# Mutating a nanobody against a bacterial DUF3887 protein

Target, a bacterial DUF3887 domain-containing protein (possibly one domain of it): MLLTEEEFKSTFPKDGFVNVTQSAQNFNEKEFDEYVRNNLVEALGKMHIGYVYDAKDGTYRHVTFITEVKNIHYIVVLDLKNKKIAGHFVLDLNKEYGL

Starting binder, a 126-residue nanobody: QVQLVESGGGLVQAGDSLRLSCAASGRTSSIYSIAWFRQAPGKEREFVAAIIWETEDTYYADSVRGRFTISKDNAKNTVNLRMNSLKSEDTAIYYCAAGTRKNPHLVPYEKALDYWGQGTQVTVSS

The predicted pose of the binder on its target:
Amino acid sequence: MLLTEEEFKSTFPKDGFVNVTQSAQNFNEKEFDEYVRNNLVEALGKMHIGYVYDAKDGTYRHVTFITEVKNIHYIVVLDLKNKKIAGHFVLDLNKEYGL
Amino acid sequence: QVQLVESGGGLVQAGDSLRLSCAASGRTSSIYSIAWFRQAPGKEREFVAAIIWETEDTYYADSVRGRFTISKDNAKNTVNLRMNSLKSEDTAIYYCAAGTRKNPHLVPYEKALDYWGQGTQVTVSS
């Protein structure tokens, strides 16, 4: 599901993020891979995981995919509490955001 | 309220190393991140590297990963960019910038950076 800016911002913690890029473990690797393939198909052969951030309160994980398309990042949001994929956001670095 | 001054640019040959410095002054307690951007003639400004002030987590563009190293010198409120194995395509004006928003997704995001230095020229001859 494509998240709105408001929906994406609602997954941000007040106390910040922890960079877990080196230590992250997928809570459902198969489901995650299917989501990426089905929703980010154009980026599969032209992107890689750049950074992984967990909310310090343990609610959400943000998995950032860096693409060959200039200034576009895909962020897949995992709901760690409910053990599901909440959706994804497309961060176009040429746009203004209230993030 | 934050001032940034770059230094260390110059003319070098391909394969050389160069160190850029970004000195921060003013209300430096507001800084979340320091980033380096570069702009080659006729091209858009592009992200190079960044460091989160408090945690010192580092970020690199793919084109410089493994060759460039960003670090912070806490004693001097200075961020350094060590550039190794320079190539002609690294020729650009290098800018440091500071962001105050506590959002790691915006670290490479040019429009989220609130303060900018004047730039320092790096020229790599073949």
């Amino acid at each position: 599901m494509l998240l709105t800016e408001e929906e994406f911002k609602s997954t941000f913690p007040k106390d910040g993020f922890v960079n877990v890029t080196q230590s992250a473990q997928n809570f459902n690797e198969k489901e995650f891979d299917e989501y990426v393939r089905n929703n980010l198909v154009e980026a599969l052969g032209k992107m890689h995981i750049g950074y992984v951030y967990d909310a310090k309160d343990g609610t959400y994980r943000h998995v950032t995919f860096i693409t060959e398309v200039k200034n576009i990042h895909y962020i897949v949001v995992l709901d760690l509490k409910n053990k599901k994929i909440a959706g994804h956001f497309v961060l176009d670095l040429n746009k203004e955001y209230g993030l | 309220q934050v001032q940034l001054v770059e230094s260390g640019g110059g003319l070098v040959q391909a394969g050389d190393s160069l160190r850029l410095s970004c000195a921060a002054s003013g209300r430096t307690s507001s800084i979340y991140s320091i980033a380096w951007f570069r702009q080659a003639p006729g091209k858009e400004r592009e992200f190079v590297a960044a460091i989160i002030w408090e945690t010192e987590d580092t970020y690199y563009a793919d084109s410089v990963r493994g060759r460039f190293t960003i670090s912070k010198d806490n004693a001097k409120n200075t961020v350094n960019l060590r550039m190794n194995s320079l190539k002609s395509e690294d020729t650009a004006i290098y800018y440091c910038a500071a962001g105050t928003r506590k959002n790691p997704h915006l670290v490479p995001y040019e429009k989220a950076l609130d303060y900018w230095g004047q730039g320092t020229q790096v020229t790599v001859s073949s």

The site combined the target's strands, which carried Phe17, Asn19, Tyr51, Tyr53, His62 and Ile75, with nearby Phe8 and Phe12 and a tail running from Leu93 to Leu99. The binder met it mainly through CDR3 and CDR2. Numbering is sequential along each chain, with no antibody scheme applied.

All structures and binding effects here came from prediction rather than measurement. Each mutant was compared with the parent sequence, meaning the best design up to that point.

## CDR3 on the aromatic surface and tail

Given p.Pro104Gln + p.Tyr109Ser, the model expected greatly diminished binding. Binder Pro104 had rested on target Phe17 and Tyr53, while binder Tyr109 had packed along the tail and hydrogen-bonded to the backbone of target Lys95 and Glu96. No reliable pose emerged, plausibly because both rings gave way to polar side chains.

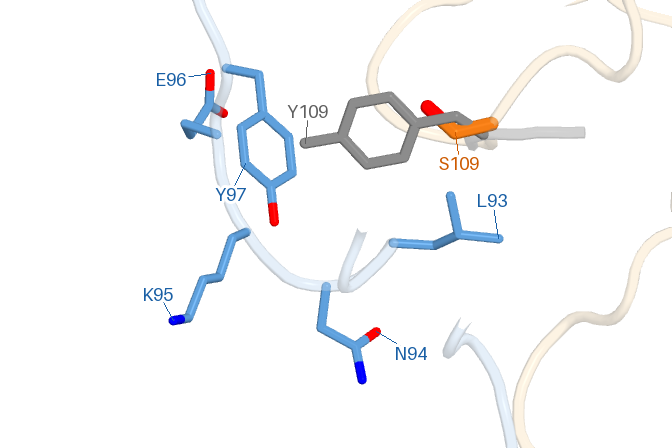
p.Tyr109Ser on the parent's pose near target Leu93 to Tyr97, with the old side chain gray, the new one orange and target residues blue. Here and below, any dashes link polar atoms that lie close in one sampled model; the text counts only contacts that most of the models share.

Taken as a whole, the p.Leu106Gly + p.Tyr109Arg mutant was predicted to bind less tightly than the parent sequence. Binder Leu106 had covered target Leu99, which glycine had no side chain to do, and arginine brought a positive charge near target Lys95. Either could have hurt, but the placement was too uncertain to tell.

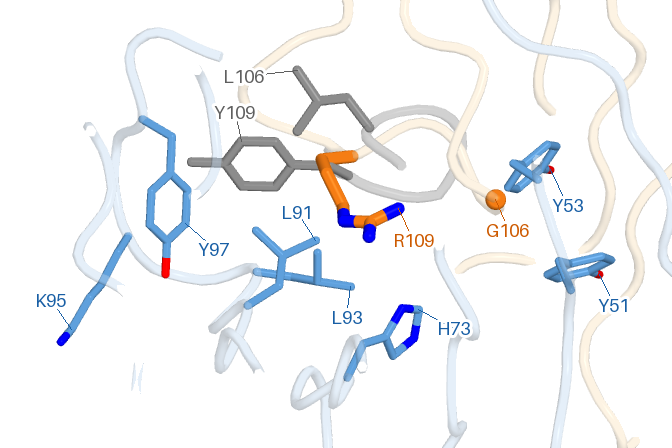
p.Leu106Gly + p.Tyr109Arg on the parent's pose, with target Tyr51, Tyr53, Leu93 and Tyr97.

Once p.Asp57Glu + p.Pro104Gly was introduced, the nanobody became a much weaker binder in the model, with no settled pose. Asp57 in CDR2 had lain against target Asn19, and glutamate lengthened that side chain. Glycine removed the proline ring that had met target Phe17 and Tyr53, and may also have loosened CDR3.

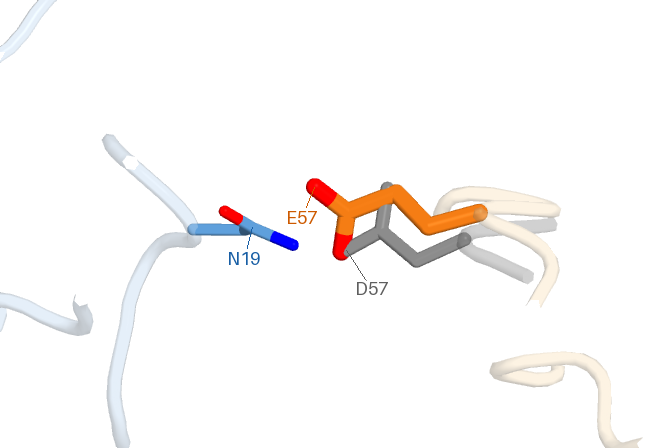
p.Asp57Glu beside target Asn19.

The p.Thr58Ile + p.His105Tyr mutant was computed to bind far less tightly than the parent sequence and could not be placed reliably. Binder Thr58 had only grazed target Tyr51. Binder His105, however, had nestled among target Phe8, Phe12, His62 and Ile75, hydrogen-bonding to His62. I suspected that tyrosine was too long for this pocket.

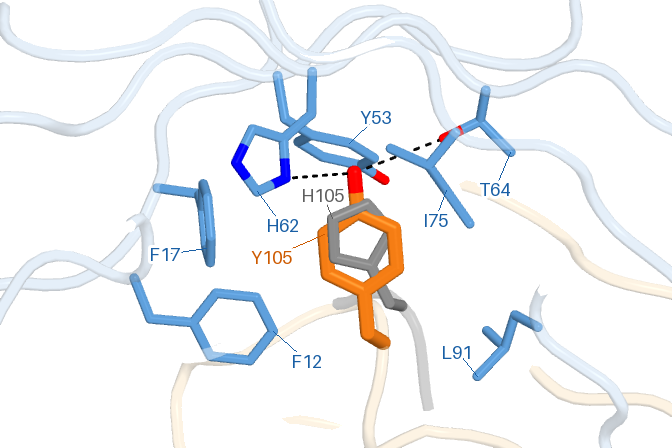
p.His105Tyr among target Phe12, Phe17, His62 and Ile75.

The takeaway for p.Asn103Met + p.Tyr109Asp was that predicted binding held steady. The pose changed, though. Binder Asn103 had touched target Phe12 and hydrogen-bonded to the Leu99 backbone, whereas Met103 lay on target Leu93 and Tyr97. Binder Asp109 left the tail for target Ile66 and His73, hydrogen-bonding to the histidine. This said little about aspartate in the original pose, and the parent sequence stayed.

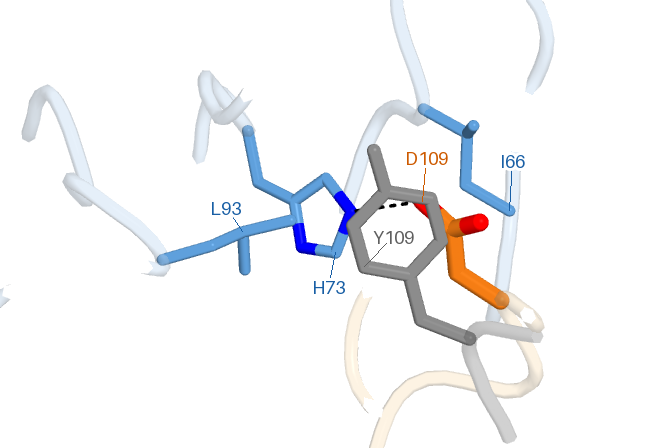
p.Tyr109Asp near target Ile66, His73 and Leu93, with the old binder laid onto the new pose.

From what the model said, p.Arg101Phe + p.Tyr109Ile likely diminished binding. Binder Arg101 had hydrogen-bonded to the backbone of target Tyr97, and neither replacement side chain could offer the tail a hydrogen bond. Without a trustworthy pose, that remained only a possible cause.

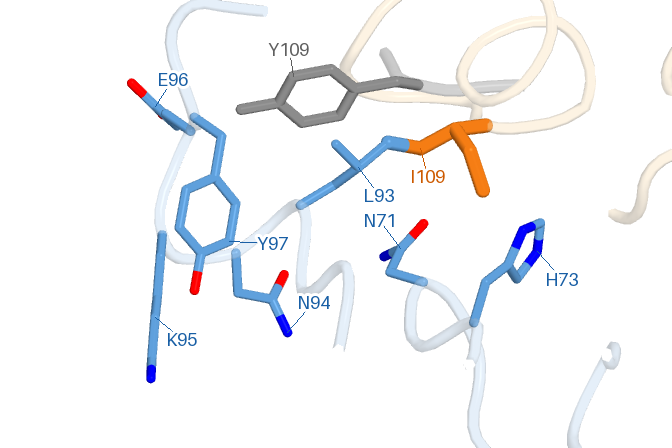
p.Tyr109Ile beside target His73 and Leu93 to Tyr97.

Given p.Asn103Val + p.Tyr109Trp, binding was expected to fall sharply, and no convincing complex formed in the model. Valine lacked the amide of binder Asn103, which had bonded to the target Leu99 backbone. Tryptophan kept an aromatic ring at 109, but its broader shape may have fitted poorly against target Leu93, Lys95 and Tyr97.

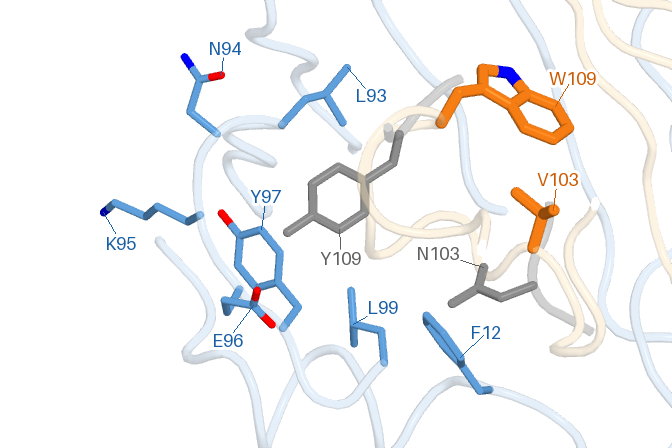
p.Asn103Val + p.Tyr109Trp on the parent's pose, with target Phe12, Leu93, Tyr97 and Leu99.

## CDR2 and the rim of the site

As a pair, p.Asp57Asn + p.Lys111His was predicted to bind less tightly than the parent sequence. Asparagine removed a negative charge beside target Asn19. Histidine shortened the reach of binder Lys111, which had packed on target Asn94 and bonded to its backbone. The pose was too doubtful to show which mattered.

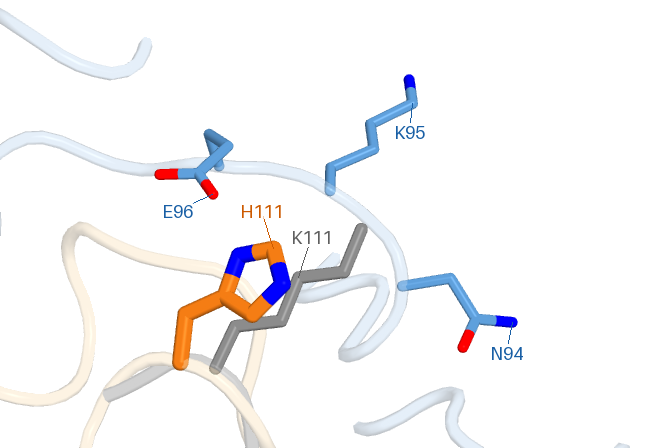
p.Lys111His on the parent's pose, next to target Asn94, Lys95 and Glu96.

Once p.Tyr59Phe + p.Lys111Asn was introduced, the nanobody became a tighter binder in the model. Binder Phe59 still packed against target Tyr51 and Tyr53. It gave up tyrosine's hydrogen bond to Tyr53, but binder Asp57 now made one, perhaps leaving the hydroxyl dispensable. Binder Asn111 merely brushed target Asn94 to Glu96.

Elsewhere, framework Glu46 gained a salt bridge to target Lys70, binder Pro108 reached target Leu93, and binder Arg101 lost its bond to the target Tyr97 backbone. Neither mutation could be credited alone, and both entered the parent sequence.

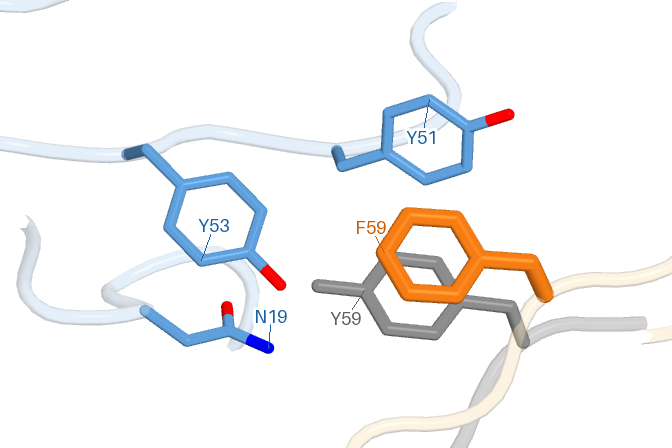
p.Tyr59Phe with target Asn19, Tyr51 and Tyr53.

## The His62 pocket and its surroundings

The p.His105Asp + p.Pro108Met mutant was computed to bind more tightly than the parent sequence. Binder Asp105 retained the hydrogen bond to target His62 and the packing on Phe8 and Ile75, though it no longer reached Phe12. Where binder Pro108 had met target Leu93, the longer, flexible Met108 also reached Tyr51 and His73, plausibly burying more surface.

Binder Asn103 shifted from target Phe12 to Phe17, and framework Asp62 lost a hydrogen bond to target His48. Both mutations were carried forward.

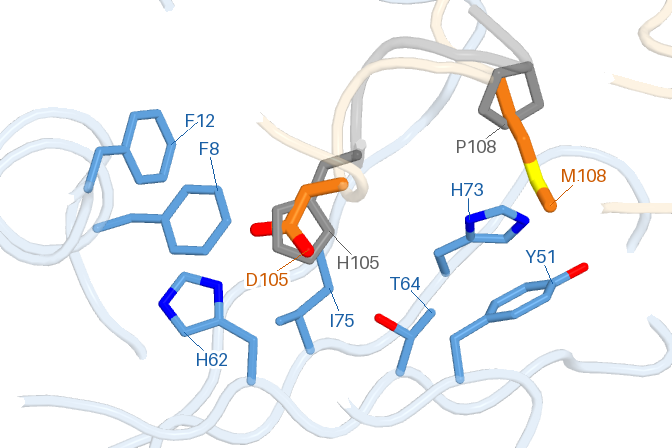
p.His105Asp + p.Pro108Met among target Phe8, Tyr51, His62, His73 and Ile75.

For p.Asp105Glu + p.Asn111Ile, the takeaway was that predicted binding deteriorated badly, leaving no dependable pose. Binder Asn111 had only skimmed target Lys95 and Glu96, so my suspicion fell on 105. Glutamate kept the charge, but its extra carbon may have spoiled the geometry with target His62.

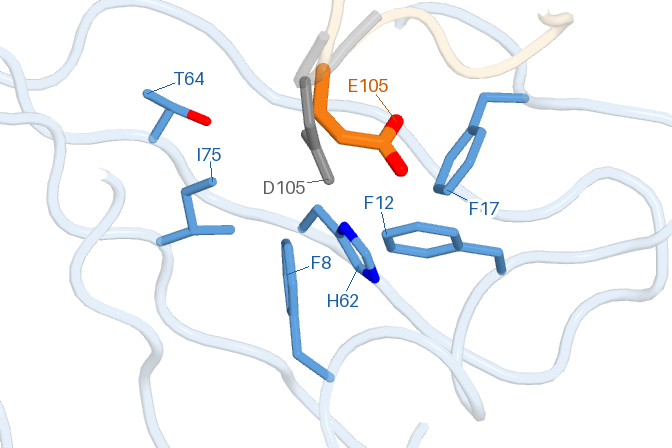
p.Asp105Glu on the parent's pose, among target Phe8, Phe12, His62 and Ile75.

According to the model, p.Pro104Asn + p.Asn111Asp likely diminished binding a great deal. A polar amide replaced the proline on target Phe17 and Tyr53, and a negative charge arrived near target Glu96. Both seemed unfavorable, though no clear pose was available to check.

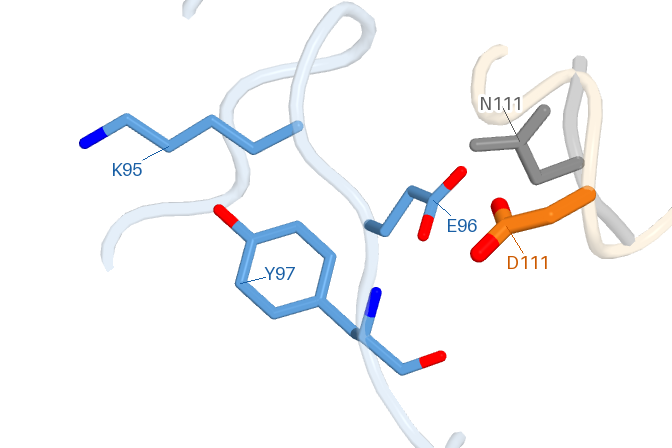
p.Asn111Asp on the parent's pose, beside target Lys95, Glu96 and Tyr97.

Given p.Asp105Leu + p.Tyr109Asp, the model expected much poorer binding. Leucine could not hydrogen-bond to target His62, and aspartate offered little to cover target Leu93 and Tyr97 as binder Tyr109 had. Unlike the earlier Asp109 mutant, this one found no credible alternative pose.

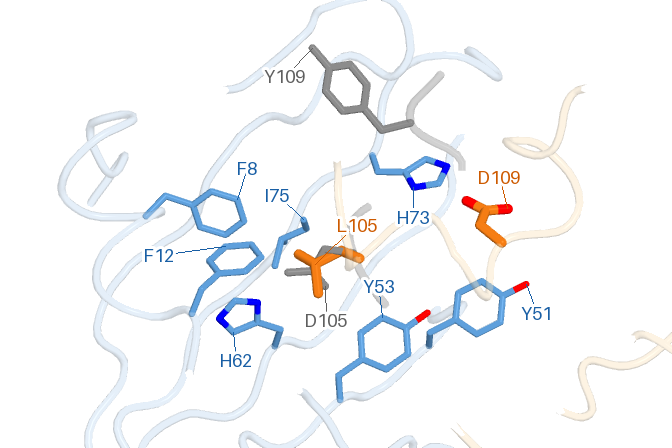
p.Asp105Leu + p.Tyr109Asp with target Phe8, Tyr51, His62, His73 and Ile75.

## The Leu93 to Tyr97 stretch and the tyrosine pair

Taken together, p.Asp57Glu + p.Tyr109Phe was predicted to bind far less tightly than the parent sequence, and its placement was unresolved. Both changes looked conservative. Still, glutamate may have overshot binder Asp57's bond to target Tyr53, and phenylalanine lacked the hydroxyl of binder Tyr109, a residue then bonded to the backbone of target Lys95 and Tyr97.

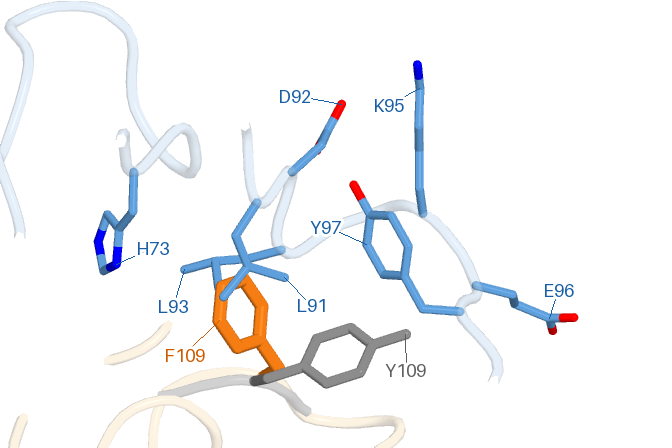
p.Tyr109Phe on the parent's pose, with target His73, Leu93, Lys95 and Tyr97.

With p.Tyr109Leu + p.Glu110Pro introduced, modelled binding became tighter. Binder Leu109 kept the packing on target Leu93 and Tyr97 while surrendering tyrosine's backbone hydrogen bonds, so those were apparently not essential. Binder Asn111 now bonded to the Tyr97 backbone and packed on target Glu96, while binder Met108 lost target Tyr51.

Binder Glu110 had made no lasting contact, and Pro110 only grazed target Leu93, so any benefit from proline may have come through shaping the loop. The pair joined the parent sequence.

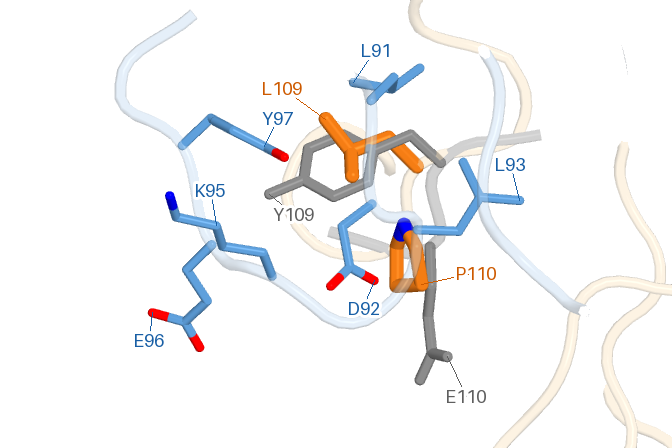
p.Tyr109Leu + p.Glu110Pro alongside target Leu91, Leu93, Glu96 and Tyr97.

The p.Asp57Phe + p.Leu106Ile mutant was computed to bind far less tightly than the parent sequence. Binder Phe57 lay on target Tyr51, abandoning aspartate's hydrogen bonds to Asn19 and Tyr53. Binder Ile106 kept target Leu99 and added Phe12, while binder Asn103 and Leu109 picked up target Phe12 and Leu91, respectively. The extra packing apparently could not replace well-placed polar contacts.

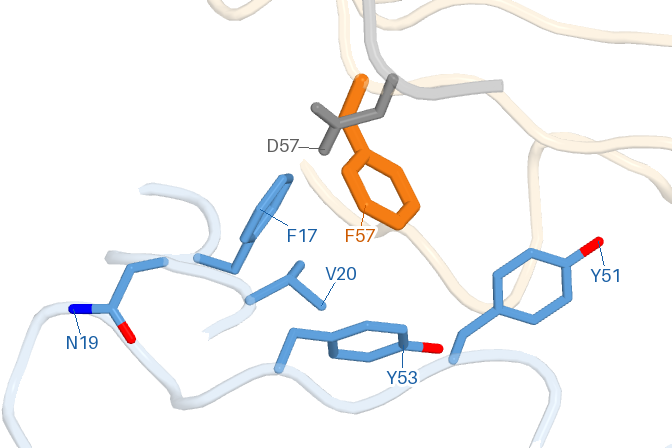
p.Asp57Phe near target Phe17, Asn19, Tyr51 and Tyr53.

The takeaway for p.Phe59Tyr + p.Pro110Glu, both reversions, was that predicted binding deteriorated. Binder Tyr59 recovered its hydrogen bond to target Tyr53 but stopped packing on it, and binder Tyr60 lost its backbone bond to target Tyr51. Binder Met108 regained Tyr51, and Glu110 skimmed target Leu93 just as proline had. A poorer CDR2 fit or a looser CDR3 could have been responsible.

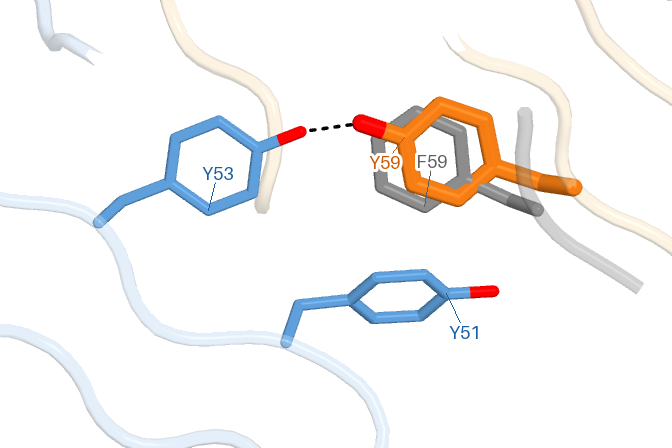
p.Phe59Tyr against target Tyr51 and Tyr53.

From the model's output, p.Phe59Tyr + p.Pro104Arg likely diminished binding severely. The previous mutant had held a pose with Tyr59, whereas this one did not. That pointed toward the long, charged arginine suiting target Phe17 and Tyr53 poorly compared with the compact proline.

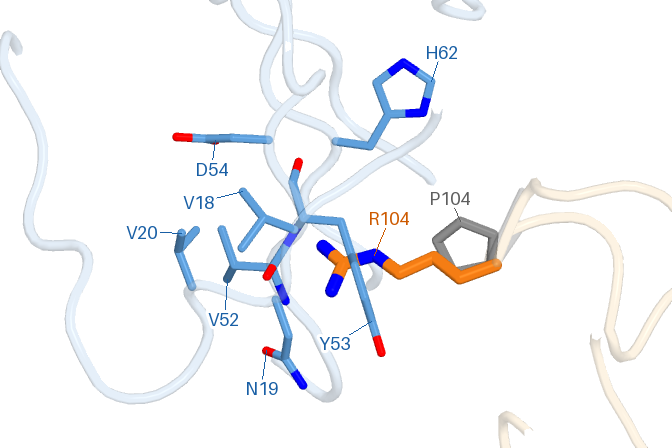
p.Pro104Arg on the parent's pose, near target Asn19, Tyr53, Asp54 and His62.

Given p.Asp105His + p.Asn111Phe, the model expected essentially unaltered binding. Binder His105 packed more widely, adding target Phe12, Phe17 and His62, but lacked aspartate's hydrogen bond to His62. Binder Phe111 likewise traded a bond to the target Tyr97 backbone for packing on that residue, which binder Leu109 no longer touched. Gains and losses may have cancelled, and the parent sequence was retained.

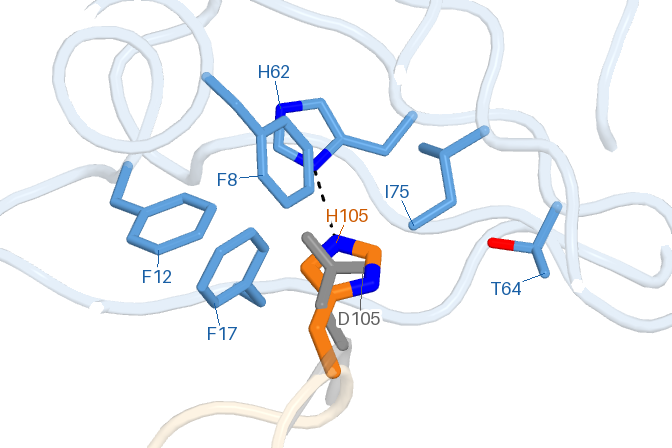
p.Asp105His among target Phe8, Phe12, Phe17, His62 and Ile75.

## The interface as a whole

The best design carried p.Tyr59Phe + p.His105Asp + p.Pro108Met + p.Tyr109Leu + p.Glu110Pro + p.Lys111Asn. It was predicted to bind far better than the starting nanobody, with a confidently modelled interface.

Its sequence was: QVQLVESGGGLVQAGDSLRLSCAASGRTSSIYSIAWFRQAPGKEREFVAAIIWETEDTFYADSVRGRFTISKDNAKNTVNLRMNSLKSEDTAIYYCAAGTRKNPDLVMLPNALDYWGQGTQVTVSS

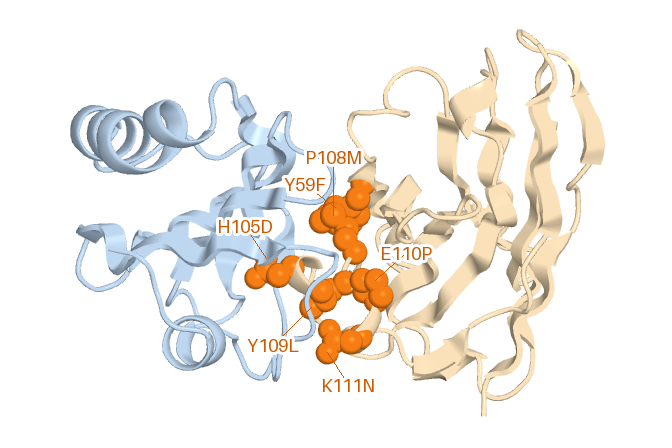
The final complex, with the target pale blue, the binder pale orange and side chains that differ from the start as orange spheres.

Every mutant changed two positions, so individual preferences remained inferences. At the center, the predictions favored binder Pro104 on target Phe17 and Tyr53, and aspartate or histidine at binder 105 beside target His62. Along the tail, they favored nonpolar side chains: binder Leu106 on target Leu99, Met108 on His73 and Leu93, and Leu109 on Leu93 and Tyr97, with Leu109 accompanied by Pro110. Binder Asn111 supplied a hydrogen bond to the tail's backbone, although phenylalanine was tolerated there alongside His105.

In CDR2, they favored Asp57 for hydrogen bonds to target Asn19 and Tyr53, and Phe59 for packing on Tyr51 and Tyr53. The framework contributed too, including the salt bridge from Glu46 to target Lys70 and Phe47 against target Leu93.

The changes to avoid, as far as these predictions went, were replacing binder Pro104 or Asp57, putting tyrosine, glutamate or leucine at 105, and treating hydrophobic residues at 109 as interchangeable. Mutants with isoleucine, phenylalanine or tryptophan there all fared worse, so the modelled site appeared to reward a particular shape more than added bulk.